The target is major sperm protein from Rhabditida.

Target sequence: MSERNFQLNAQPRDKLIFSGDLNGETSATLHLTNRSDSRQAFKVKCTRNDIFKIRPAAGILDFGQSVDVIITFKPKSDYTPQSDRHHIGVYHIPAPEGSTCTGAWAEHYGPPQGEVRIKVFFEK

Starting minibinder sequence: MFELIKGLVYYFIYNIAPSDSGLSNEEIKELFAKLMNKYKKYLTKEELRELIEIFKYYSDSEYEEEFFEKLLQ

This is the structural model for those sequences.
């Protein structure tokens, strides 16, 4: 797998912390910057689609561009928040000049060029 | 044949089952099972295991081992 080839900058890198009132919707921000020398398409995935909402879940970053990815925790009555149980996965591939994000991913039939996993923690 | 089917698993992960698909984990599981069952006659058991491991790794979701055991039958 391609985890060590990550060519974006992700902040935070070590853990994404959800704090505040965990009985309501709580958001955390993942800041992504393209520090590679090429246009990149990214995707963000989570451990559980039913308790995490990701906006945007995909996009294009030109060289030097950044985006804030907002991950929202949605409380569920049958789930108790558990730290270090989940992760946010960030994946990227080169995006040819002129391609859309959807088009770049639709033409990619292998592992991502780079990836990282960011652990999820809950506080309070 | 295996490399083509492996490519379809990556395509599935990126384009059918992205986090913003609107699909539940159960729906993704059912669609993945349909994909594997469609092509498993072209695969050895070891090849099918490799595709399952790719799905497990890149799905970013936890699924029951029982589900995967049924796919291998």
């Amino acid at each position: 797998m391609s985890e060590r080839n990550f060519q974006l900058n992700a902040q935070p890198r070590d853990k994404l912390i959800f704090s505040g009132d965990l009985n309501g919707e709580t958001s955390a921000t993942l800041h992504l910057t393209n520090r590679s020398d090429s246009r990149q398409a990214f995707k963000v995935k989570c451990t559980r689609n039913d308790i995490f909402k990701i906006r945007p879940a995909a996009g294009i970053l030109d060289f030097g561009q950044s985006v804030d990815v907002i991950i929202t925790f949605k409380p569920k009555s049958d789930y108790t928040p558990q730290s270090d149980r989940h992760h946010i996965g960030v994946y990227h591939i080169p995006a040819p000049e002129g391609s859309t994000c959807t088009g770049a991913w639709a033409e990619h039939y292998g592992p991502p060029q780079g990836e990282v996993r960011i652990k999820v923690f809950f506080e309070k | 044949m295996f490399e083509l089917i492996k490519g379809l698993v990556y395509y599935f992960i990126y384009n059918i089952a992205p986090s913003d698909s609107g699909l539940s984990n159960e729906e993704i599981k059912e669609l993945f099972a349909k994909l594997m069952n469609k092509y498993k006659k072209y695969l050895t058991k070891e090849e099918l295991r490799e595709l399952i491991e790719i799905f497990k790794y890149y799905s970013d979701s936890e699924y029951e081992e029982e589900f995967f055991e049924k796919l291998l039958q």

All structures and effects on binding described here are inferred by computation, and none has been measured.

The first mutant, Y14L, is predicted to impair binding relative to the starting design, our initial template. In the binder's first helix, Tyr14 rests against target Lys43, Trp105 and His108 and hydrogen bonds to the backbone of Gly110. Leucine retains only the Trp105 contact and a bond from its own backbone to Lys43, suggesting that it fills this site too sparsely. The template stays as it is.

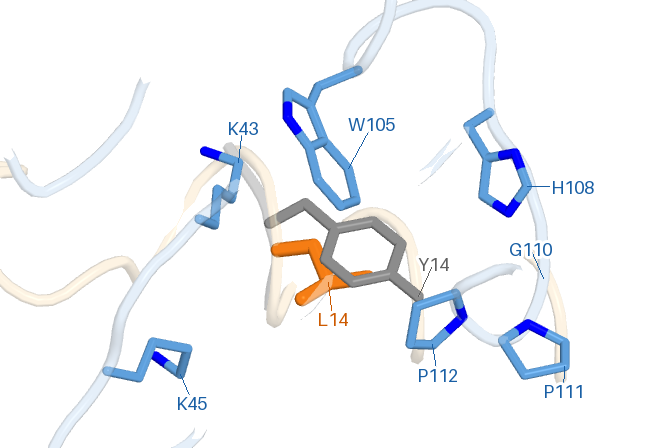
Y14L, with the old side chain in gray, the new one in orange, and target residues including Lys43, Trp105 and His108 in blue. The close-ups each come from a single predicted structure, whose polar contacts are dashed; the text follows the consensus of the predictions, so the two can differ.

I54F, in the third helix, is also predicted to impair binding. Binder Ile54 has no consistent contact with the target, whereas phenylalanine reaches target Met1. Meanwhile, binder Ser19 trades its hydrogen bond to target Val44 for one to Asn49, and binder Asp60 loses touch with target Cys46. The added contact may not repay these shifts, and isoleucine stays.

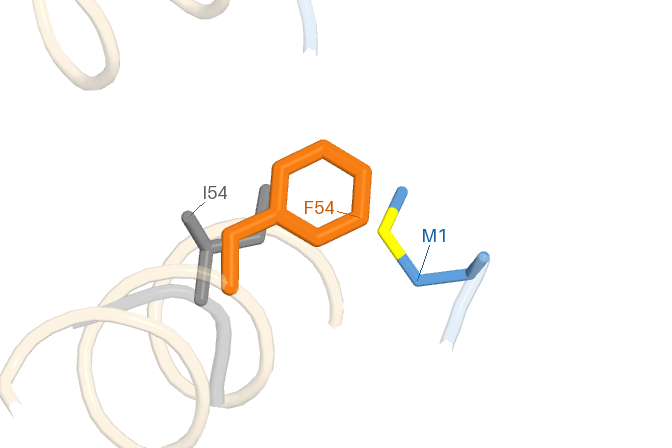
I54F beside target Met1.

With D60F, predicted binding is essentially unchanged. Asp60, in a binder loop, forms a salt bridge with target Arg117 and hydrogen bonds with Thr47, His87 and Tyr91. Phenylalanine gives these up and lies against target Lys45, Gly89, Tyr91 and Arg117. Surface covered by the ring plausibly offsets the lost polar interactions, but the substitution is not adopted.

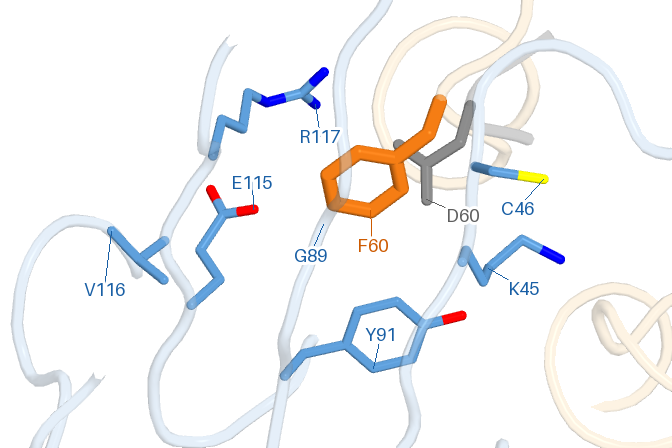
D60F among target residues including Lys45, Gly89, Tyr91 and Arg117.

Y14F is predicted to improve binding. Removing the hydroxyl costs the hydrogen bond to target Gly110, and the ring exchanges its contacts with target Lys43 and His108 for Lys45, Tyr91 and Pro112. It still meets Trp105, and the backbone bond to Lys43 survives. A purely nonpolar ring seems able to settle among these aromatic and aliphatic groups in a way that neither tyrosine nor leucine does. This mutant becomes the template.

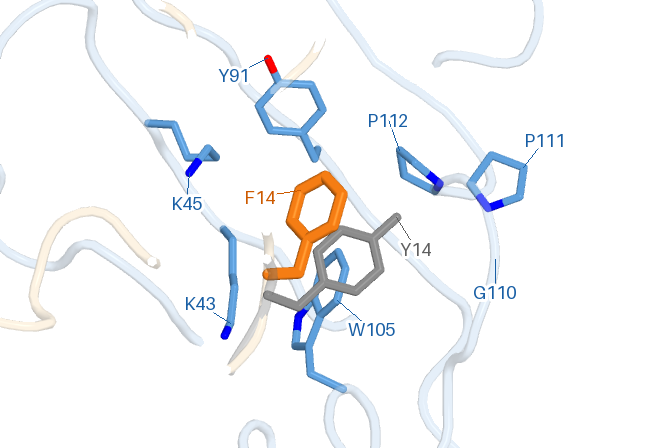
Y14F with target residues including Lys45, Tyr91, Trp105 and Pro112.

At the neighboring position, N15R is predicted to impair binding severely. Binder Asn15 sits against target Trp105 and hydrogen bonds to the backbone of Trp105 and Ala106. Arginine touches Ala106 without making those bonds, and binder Ala17 loses its backbone bond to target Lys45. The long, charged side chain probably cannot place its polar groups where the short amide does, so the template keeps asparagine.

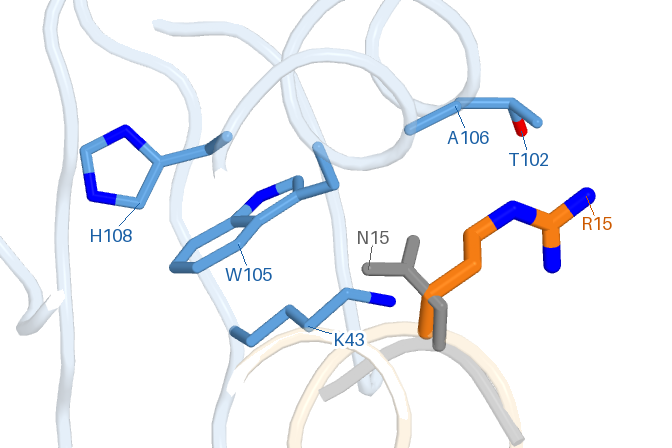
N15R near target Trp105 and Ala106.

Y10L, also in the first helix, is predicted to impair binding and is set aside. Both tyrosine and leucine lie against target Gly110 and Pro111, although binder Tyr11 loses contact with target Tyr109 in the mutant. Flat aromatic rings often stack well on proline and on the exposed backbone at glycine, so leucine may cover the same patch less closely.

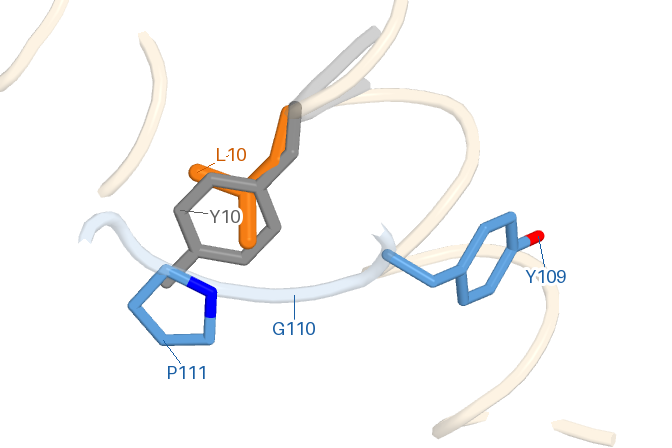
Y10L facing target Tyr109, Gly110 and Pro111.

For Y11V, the prediction is again impaired binding. From the first helix, binder Tyr11 spans target Ala106 and Tyr109, while valine reaches only Tyr109. The shorter reach is a likely cause, and valine's modest tendency to form helices may add to it. Tyrosine is retained.

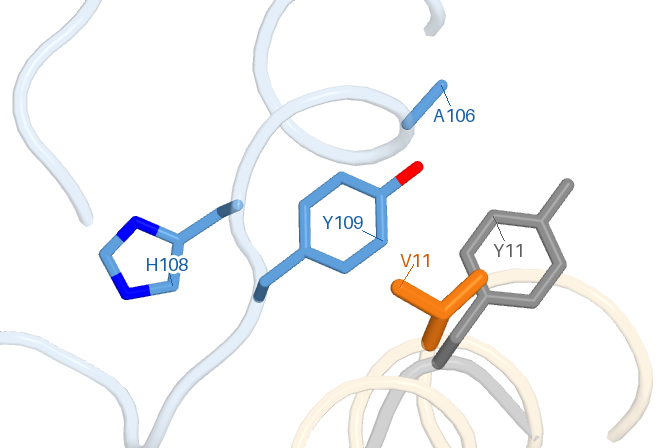
Y11V alongside target Ala106, His108 and Tyr109.

The substitution N15Q is predicted to impair binding. Glutamine touches target Trp105 and Ala106, but it hydrogen bonds to target Lys43 instead of to their backbone. Since it carries the same amide as asparagine, just one methylene farther out, side-chain length appears to matter here, as the arginine mutant also suggests. Asn15 remains in the template.

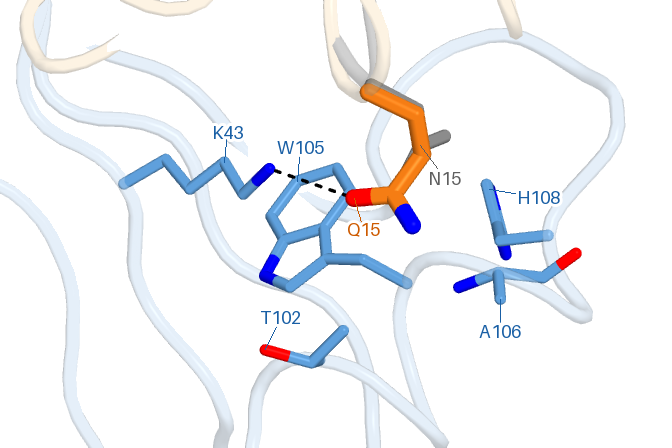
N15Q with target residues including Lys43, Trp105 and Ala106.

E62W is predicted to improve binding. In the loop after the binder's third helix, Glu62 forms a salt bridge with target Arg85, whereas tryptophan lies against target Arg48. An indole can cover an arginine's aliphatic stem and interact with its positive charge, which may be worth more than a salt bridge competing with water. The template now carries Y14F and E62W.

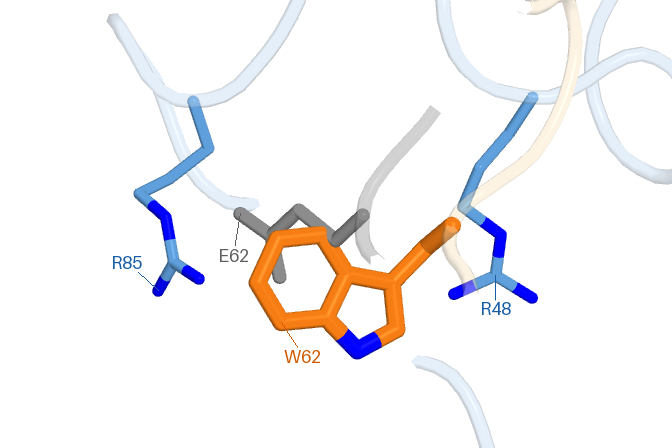
E62W with target Arg48 and Arg85.

Against this template, Y10M is predicted to impair binding greatly. Methionine meets target Gly110 and Pro111 just as tyrosine does, and binder Ser19 and Asp60 even gain hydrogen bonds to target Cys46 and Tyr91, respectively. The contacts alone do not explain the loss, though a flexible chain may be a poor replacement for a rigid ring. The substitution is dropped.

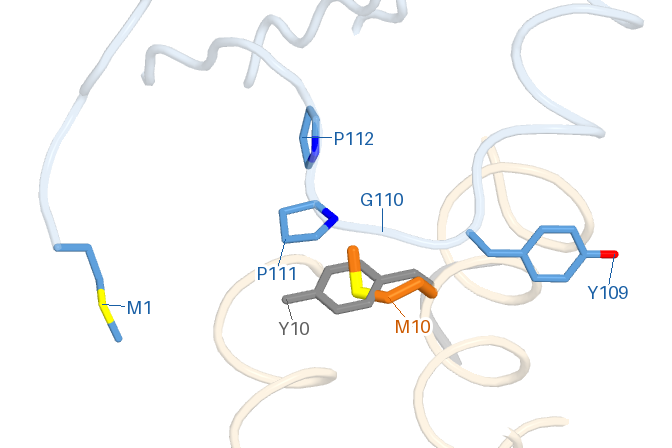
Y10M near target residues including Gly110 and Pro111.

D60P is predicted to impair binding. In the current template, binder Asp60 forms a salt bridge with target Lys45 and hydrogen bonds to the backbone of Cys46, Arg48 and Asn49. Proline, which lacks both the charge and a backbone NH, merely touches target Thr47. Because phenylalanine is tolerated in an earlier template despite losing polar contacts, proline's restriction of the loop's shape may be part of the cost. Aspartate stays.

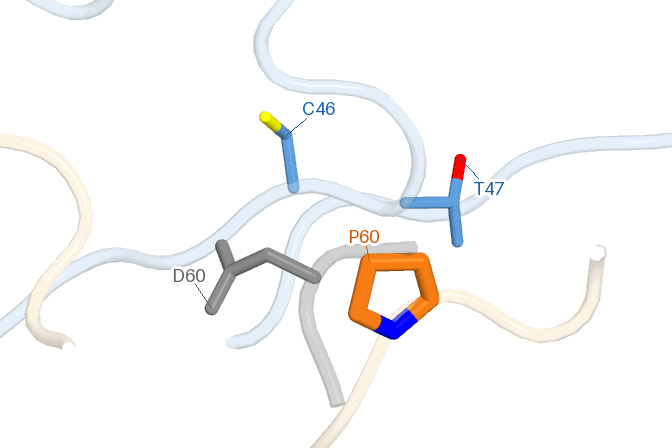
D60P near target Cys46 and Thr47, with the old binder laid onto the new pose.

Impaired binding is also predicted for G7W in the first helix. Binder Gly7 only grazes target Tyr109, and tryptophan makes fuller contact. However, binder Tyr11 loses its hold on Tyr109, and binder Ile13 and Ala17 lose their backbone bonds to target Lys45. The bulky ring seems to displace existing interactions, and new bonds to target Thr47 and Asn49 apparently do not compensate. The template keeps glycine.

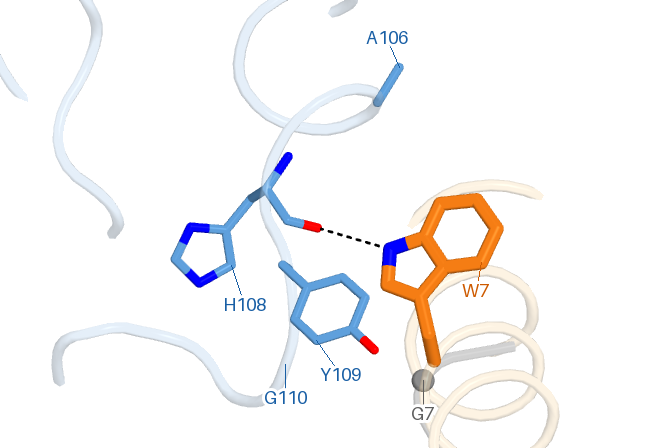
G7W beside target Ala106, His108, Tyr109 and Gly110.

F14Y, which restores the starting residue, is predicted to impair binding sharply. Tyrosine regains the hydrogen bond to target Gly110, but its ring leaves Lys45, Tyr91 and Pro112. Next door, binder Asn15 loses its packing against target Trp105 and its bond to Ala106. This supports the inference that the hydroxyl holds the ring in a less favorable position, and phenylalanine is kept.

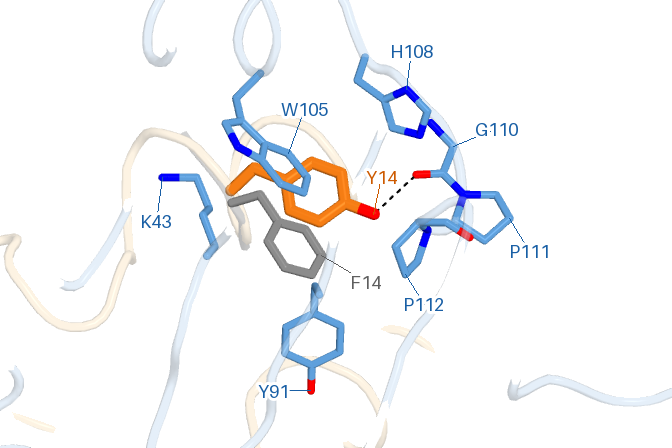
F14Y among target residues including Tyr91, Trp105, His108 and Gly110.

Y10V is predicted to impair binding by a wide margin. The binder takes up a different pose, with valine against target Thr102 and Ala106 rather than Gly110 and Pro111. Together with the leucine and methionine mutants, this suggests that the ring of binder Tyr10 helps seat the first helix. The template is unchanged.

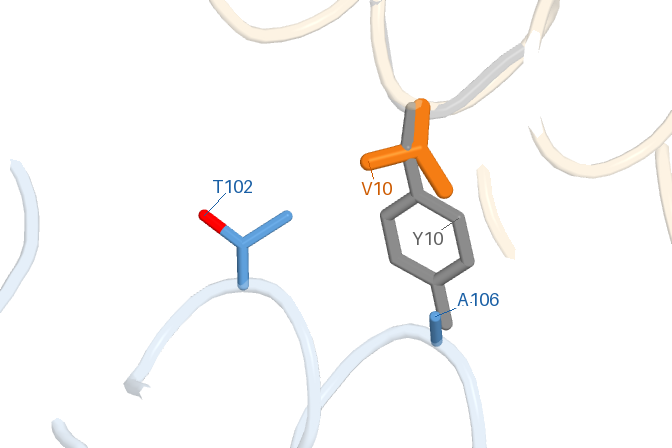
Y10V near target Thr102 and Ala106, with the old binder superimposed on the new pose.

In the third helix, Y57D is predicted to improve binding. Binder Tyr57 lies against target Glu115 and Arg117 and hydrogen bonds to both. Aspartate leaves Glu115 and engages Arg117 through a salt bridge and a backbone hydrogen bond. Pairing with the arginine's charge appears to outweigh the lost ring contacts, and the substitution joins the template.

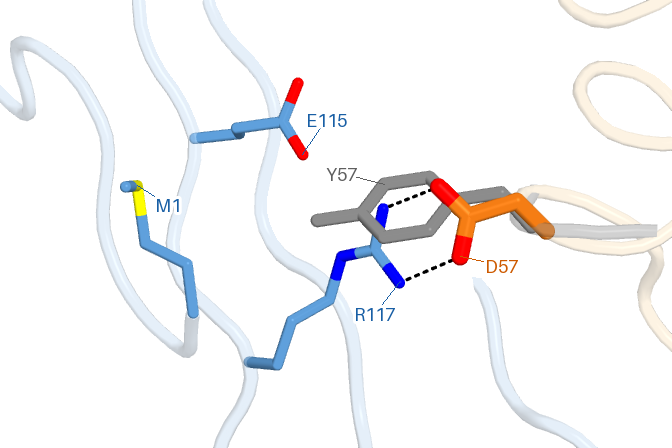
Y57D with target Met1, Glu115 and Arg117.

D20I is predicted to impair binding heavily. In the loop after the first helix, binder Asp20 touches target Ala57, whereas isoleucine contacts target Lys43. Binder Ala17 loses its backbone bond to target Lys45, and binder Asp60 loses its packing against Lys45 and its bond to Cys46. The branched, nonpolar side chain may reposition the loop and disturb contacts along this target strand. Aspartate is retained.

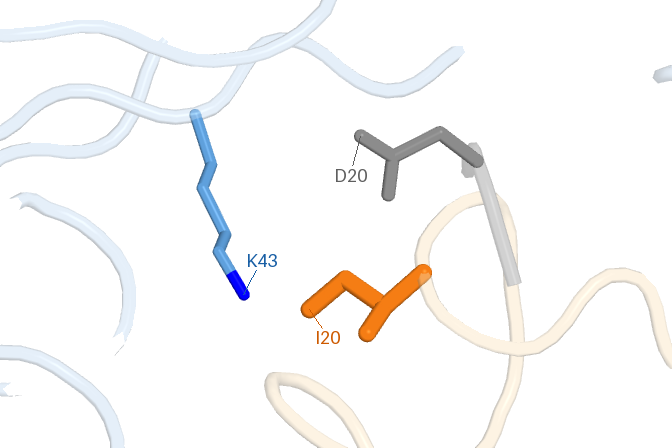
D20I near target Lys43, with the old binder overlaid on the new pose.

The best design combines Y14F, E62W and Y57D. It is predicted to bind far better than the starting design, and its interface is modelled with confidence.

Final sequence: MFELIKGLVYYFIFNIAPSDSGLSNEEIKELFAKLMNKYKKYLTKEELRELIEIFKDYSDSWYEEEFFEKLLQ

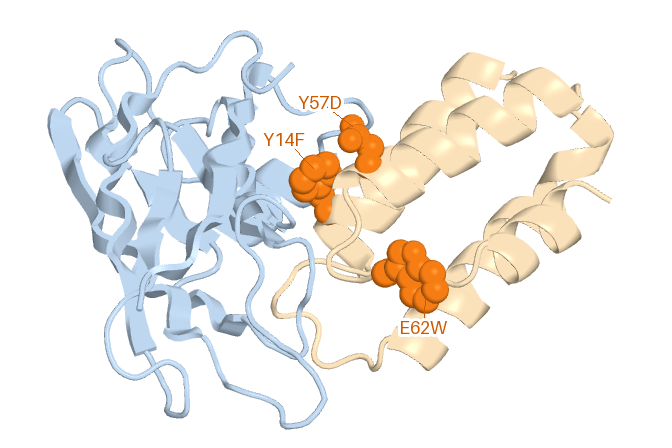
The final complex, with the target in pale blue, the binder in pale orange and the side chains changed by Y14F, E62W and Y57D as orange spheres.

For this target, the predictions favor an aromatic face on the binder's first helix. Position 14 does best with phenylalanine, nestled among target Lys45, Tyr91, Trp105 and Pro112. Tyrosine suits position 10, over target Gly110 and Pro111, and position 11, across target Ala106 and Tyr109. Position 15 calls for asparagine's short amide, which bonds to the target backbone at Trp105 and Ala106.

Beyond that helix, the predictions favor aspartate at binder position 57, paired with target Arg117, and aspartate at position 20, in a loop that bonds to the target strand around Lys45. Binder position 60 accepts aspartate or, in the starting design, phenylalanine. Tryptophan is preferred to glutamate at position 62, although its contact with target Arg48 is not evident in the final complex.

The predictions argue against aliphatic replacements for the first helix's interface rings, a hydroxyl on the ring at 14, and longer side chains at 15. They also disfavor tryptophan at 7, isoleucine at 20, phenylalanine at 54 and proline at 60, each of which makes a new contact at the expense of existing ones.